# Side-chain swaps in a minibinder against tellurite resistance protein TerB

Target, TerB from the Bacteroidota/Chlorobiota group: MPSSHYKKVLLLLKSVIFNYHGLDEDEQKILKETAEQINGTEELHWVNQFILEDDLSAFDRARGFFNTIIGEFSKEQRLEIIRQIWDANRSKGYVSEIEATSLLKIAKDWGIQSDFIAYVRSIRNNT

Starting binder, 78 residues: VKVKVKAKNVTLFVFFPNGDLQVVDAKAGTTVTLDYGIILDIEEEDEPPEEDIYLIPVDVEDDNGEELQITLVVVPLN

The two are predicted to dock like this:
């Protein structure tokens, strides 16, 4: 059901954000399981090559890639992707400052920053 | 504690050392009160407005007088 572009966006964003932790064995397993669930094994292979080409520029290059195709997705689809990444990182114990900053930049690029902030407020019950 | 921001209006993601996260809106020229009684004086920095999100580590004192470092992720609104 999901398009190849959707699979690439989800897997690449998840991978880049996990990479702030060094992309440990648990994170690699989560990525593989995610890819298998969406029939995205080819897309995950592409994602791994994308990051390996230059790890230091991976986030900025990912932003550029997303911006070429994000117009294919509704705001709801964009928000769903970012919420999934936020929730996955929270379930590992916390969301770091760097991870939050990166997701906020992506949300701004995608035109959903206010919606993302509202989501974070709703699950923190704090103003 | 004085905090300089690059935009007149911001949303602050406040990261506490214990892992807590607080989200507040702030305006340059005003004071905000955070959890644990922390008070920030928000000032506008004399740079062109910037829409990029950025981090500011800040050494503060809670309402018990204990020192801690928080990190602000600054989201410009203007």

The site on TerB is mostly helical. It includes nonpolar residues such as Trp86, Leu104, Ile117 and Val120, along with polar and charged ones such as Glu97, Thr101, Lys105, Lys108, Arg121 and Arg124. The binder meets it with several strands and a loop.

All structures and binding outcomes here are computed, not measured. Every swap is in the binder, and each variant is compared with the parent, meaning the best design so far.

## 1. Asp52Ser

Computed binding is essentially unchanged, so the starting design remains the parent. In this loop position, aspartate and serine both only graze the target's Lys108, which suggests the charge contributes little in this design.

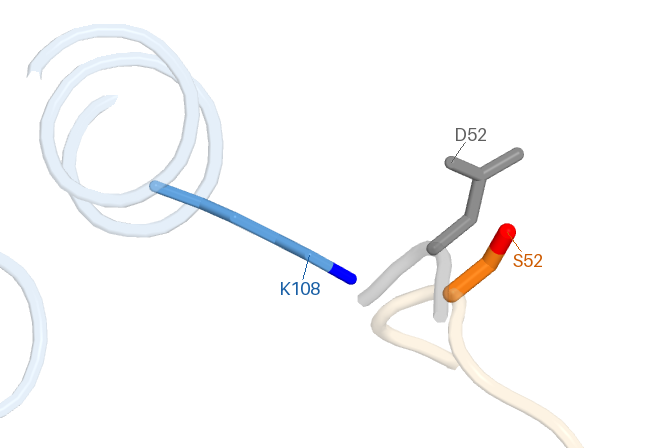
Asp52Ser near Lys108, with the old side chain in gray, the new one in orange and the target in blue. Here and below, any dashes link polar atoms that lie close in one sampled model; only those that persist from model to model count as bonds in the text.

## 2. Val23Gly

The predicted effect is strongly negative. Val23, on strand 3, rests against the target's Arg121, whereas glycine only brushes Arg121 and Arg124. Removing the side chain probably costs packing against the arginine's hydrocarbon stem, and glycine is also a poor strand former. The parent stays.

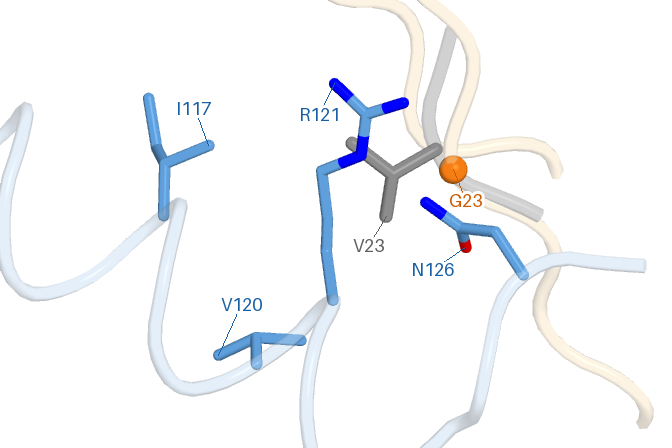
Val23Gly with the target's Ile117, Val120, Arg121 and Asn126.

## 3. Phe13Leu and Phe15Asn

This pair ranks far worse and is dropped. On strand 2, Phe13 spans the target's Leu104, Ile117 and Val120, but leucine reaches only Leu104. Phe15 lies against the target's Ser96, Glu97 and Ala100. Asparagine keeps just Glu97 and adds a hydrogen bond to the backbone of Val95. Lost aromatic packing is the likely cost, though the two swaps cannot be separated.

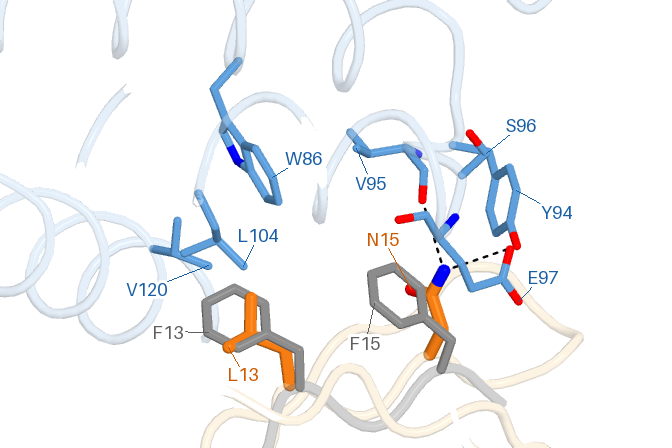
Phe13Leu and Phe15Asn among target residues including Val95, Glu97, Leu104 and Val120.

## 4. Glu51Ala

The variant ranks level with the parent, which is kept. Glu51 sits in a loop with no lasting hold on TerB, and alanine only skims the target's Lys108, so there seems to be little to lose here.

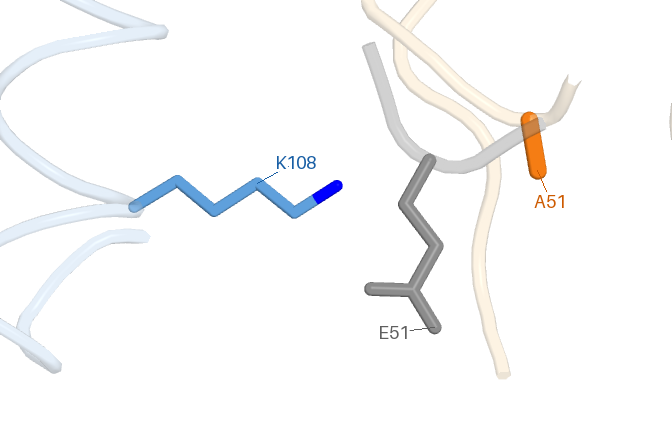
Glu51Ala beside the target's Lys108.

## 5. Phe13Met and Leu21Ala

Computed binding goes down, and neither swap is kept. Methionine still touches the target's Leu104 and Val120 but misses Ile117. On strand 3, alanine preserves the backbone hydrogen bond to the target's Arg124 while giving up leucine's packing against Trp86 and Arg124. Both swaps reduce nonpolar contact, and either could be responsible.

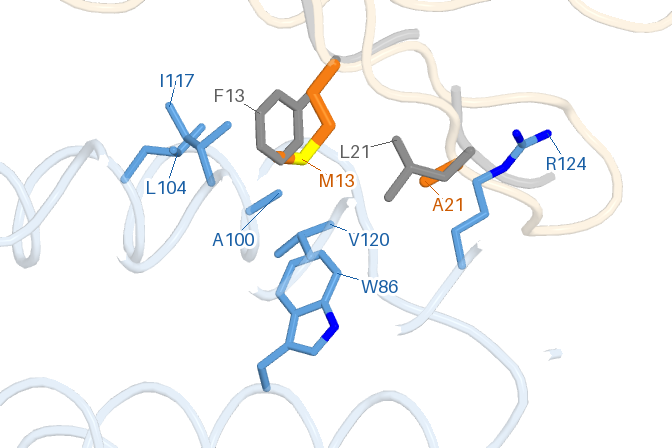
Phe13Met and Leu21Ala with the target's Trp86, Ala100, Leu104, Ile117, Val120 and Arg124.

## 6. Glu51Phe

The predicted effect is neutral, leaving the parent in place. The residue gains a hydrogen bond to the target's Lys108, but through its backbone, and the ring finds no steady partner. With glutamate, alanine and phenylalanine ranking alike, this side chain appears to matter little.

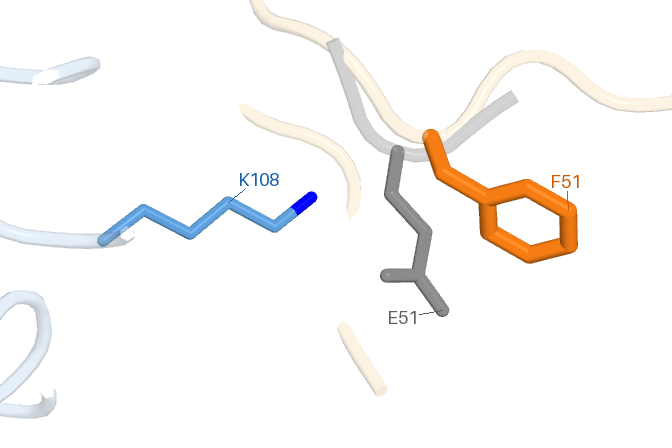
Glu51Phe next to the target's Lys108.

## 7. Val73Tyr

Computed binding drops sharply, and the swap is discarded. Val73, on strand 7, sits against the target's Glu97 and Thr101. Tyrosine keeps both and adds a hydrogen bond to Glu97. Elsewhere, however, the binder's Phe13 loses Val120, its Ile53 loses Lys105 and its Leu55 loses Glu97. The bulky ring probably pushes the surrounding interface out of place.

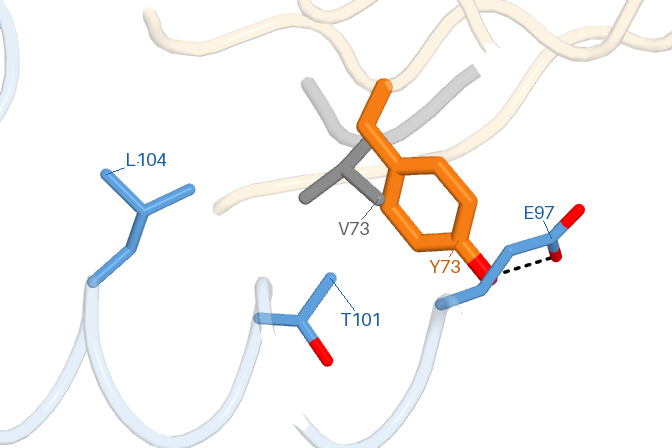
Val73Tyr with the target's Glu97, Thr101 and Leu104.

## 8. Phe15Trp and Gln22Arg

Together these rank far worse, so the parent stands. The complex cannot be modelled reliably, leaving no new contacts to interpret. Tryptophan may be too large for the spot Phe15 fills by the target's Ser96, Glu97 and Ala100. Alternatively, arginine in place of Gln22, which has no stable contact in the parent, may be repelled by the target's nearby Arg124.

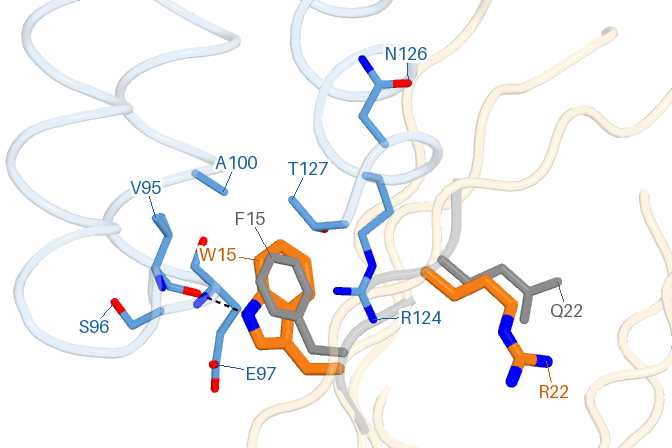
Phe15Trp and Gln22Arg with target residues including Ser96, Glu97, Ala100 and Arg124.

## 9. Thr11Val and Thr71Val

The predicted effect is positive, and this variant becomes the parent. On strand 2, Thr11 leans on the target's Ile117, while valine only lightly touches Ile117 and Arg121. Position 71, on strand 7, contacts the target's Glu97 either way. The binder's Asp35 gains a salt bridge to Arg124, but that also appears in variants 3 and 7, so the contacts do not clearly explain the gain. Each swap trades a hydroxyl for a methyl, which may make burial easier or steady the strands, and neither is tested alone.

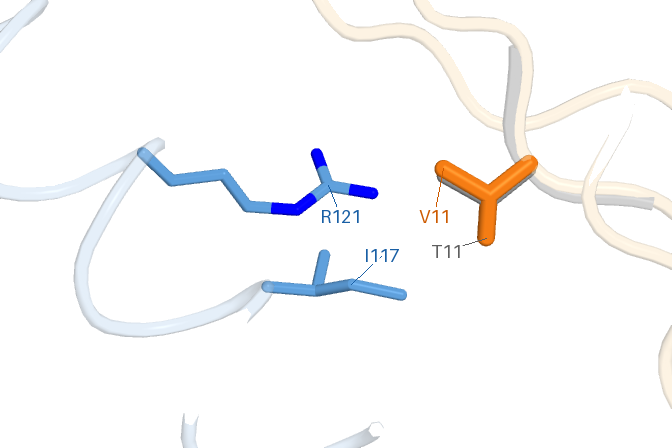
Thr11Val with the target's Ile117 and Arg121.

## 10. Ile53Thr

Computed binding goes up, so Thr53 joins the two valines in the new parent. In this loop, isoleucine touches the target's Thr101, Leu104, Lys105 and Lys108, and threonine keeps only the first two. The neighboring binder residue, Asp52, now forms a salt bridge with the target's Arg63 and lies against Lys105. A smaller side chain plausibly lets the loop settle where that aspartate can be used.

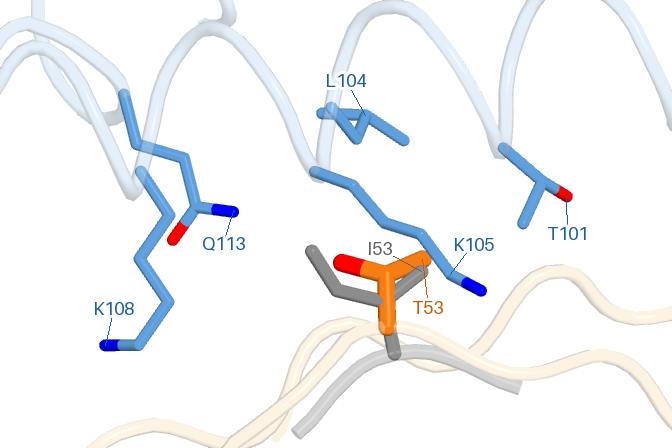
Ile53Thr with the target's Thr101, Leu104, Lys105, Lys108 and Gln113.

## 11. Val23Gln

This swap ranks far worse and is not carried forward. Glutamine retains the contact with the target's Arg121 and hydrogen-bonds to the backbone at Ile117 and Arg121, while the binder's Val11 loses its contact with Ile117. The new bonds may not repay the cost of burying a longer, polar group. Taken with the glycine result, this suggests that position 23 needs a compact nonpolar side chain.

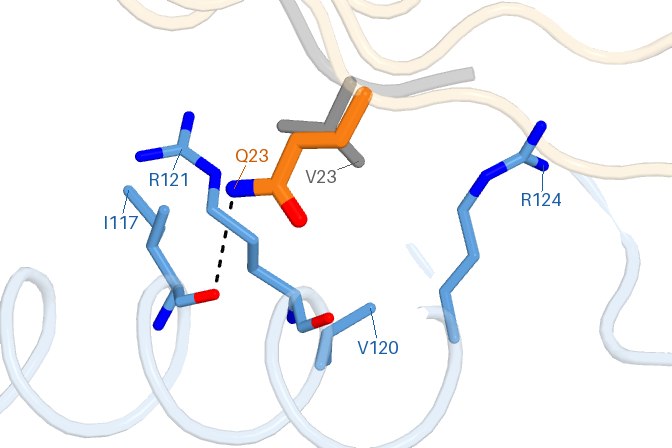
Val23Gln with the target's Ile117, Val120, Arg121 and Arg124.

## 12. Leu55Lys and Val73Ala

The predicted effect is negative, and the parent is unchanged. On strand 6, lysine touches the target's Glu97 and Thr101 as leucine does, without forming a salt bridge. Alanine at 73 loses Glu97 and hardly reaches Thr101. That lost packing is a plausible cause, though a partly buried lysine could also be costly.

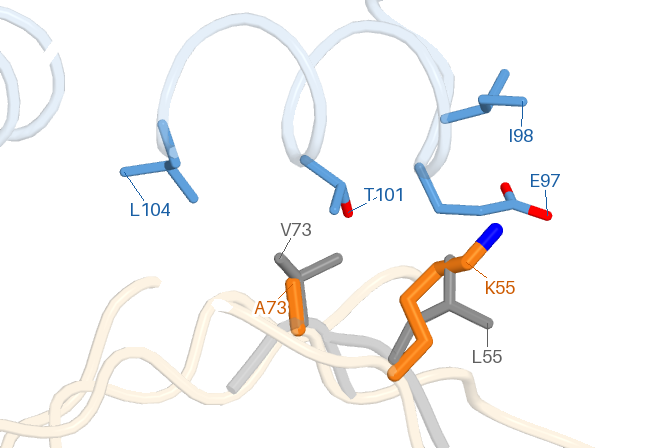
Leu55Lys and Val73Ala with the target's Glu97, Ile98, Thr101 and Leu104.

## 13. Asp25Glu

Computed binding falls, so aspartate stays. Both acids form a salt bridge from strand 3 to the target's Arg121, and the contacts alone do not explain the difference. The longer, more flexible glutamate may make that bridge with poorer geometry.

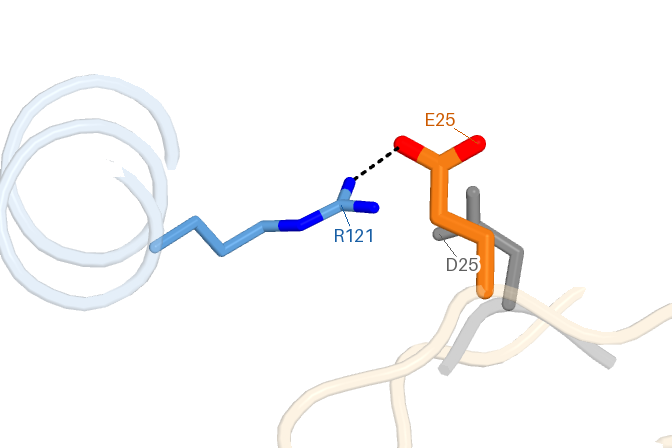
Asp25Glu opposite the target's Arg121.

## 14. Thr53Val and Leu55Gln

The pair ranks about the same as the parent and is not adopted. Valine adds the target's Lys105 to threonine's contacts with Thr101 and Leu104. Glutamine stays against the target's Glu97 and hydrogen-bonds to its backbone and to Thr101. Either both swaps are tolerated or their effects cancel.

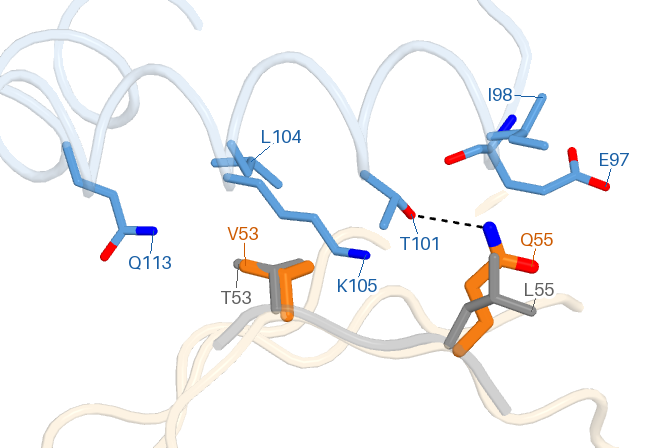
Thr53Val and Leu55Gln with target residues including Glu97, Thr101, Leu104 and Lys105.

## 15. Leu55Phe

Computed binding holds steady, and the parent keeps leucine. Phenylalanine adds the target's Ile98 to the existing Glu97 and Thr101 contacts, and the binder's Phe13 picks up Trp86. Position 55 apparently has room for a ring but gains little from it.

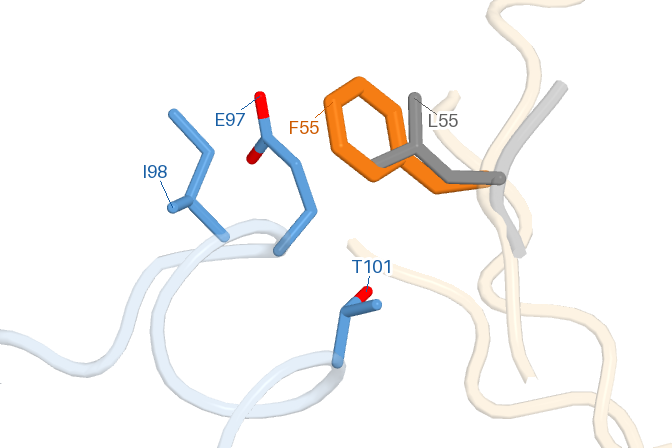
Leu55Phe with the target's Glu97, Ile98 and Thr101.

## 16. Asp25Leu

The predicted effect is large and negative, so the swap is dropped. Leucine lies against the target's Arg121 but cannot replace the salt bridge. Since glutamate costs less, charge seems to matter most here, with length a second requirement.

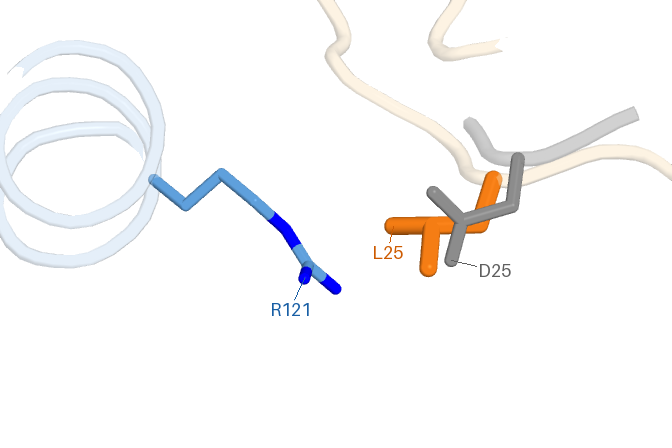
Asp25Leu beside the target's Arg121.

## The resulting design

The best design is variant 10, carrying Thr11Val, Ile53Thr and Thr71Val. It ranks far better than the start, and its interface is predicted with confidence.

Final binder: VKVKVKAKNVVLFVFFPNGDLQVVDAKAGTTVTLDYGIILDIEEEDEPPEEDTYLIPVDVEDDNGEELQIVLVVVPLN

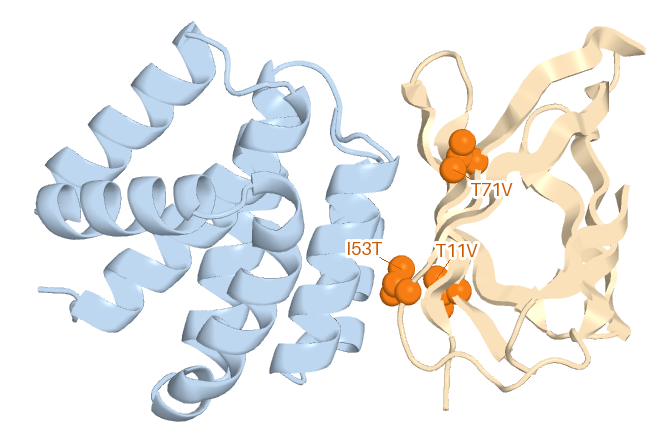
The final complex, with TerB in pale blue, the binder in pale orange and side chains that differ from the start as orange spheres.

## What TerB wants from a binder

The predictions favor a closely fitted nonpolar face. The binder's Phe13 covers the target's Leu104, Ile117 and Val120, its Phe15 covers Ser96, Glu97 and Ala100, and its Leu21 meets Trp86. Every variant that changes these ranks worse, although each involves two swaps. Compact valines suit binder position 23, against Arg121, and position 73, against Glu97 and Thr101. Valines at 11 and 71 are favored as a pair.

Among polar residues, the predictions favor aspartate at binder position 25 for the target's Arg121, and threonine over isoleucine at 53, which accompanies a salt bridge from the binder's Asp52 to Arg63. Position 51 is permissive, and 55 accepts leucine or phenylalanine.

The changes to avoid are stripping side chains from the nonpolar face, removing the charge at 25, and putting larger polar residues at 23 or 73, where predicted binding falls sharply despite new hydrogen bonds.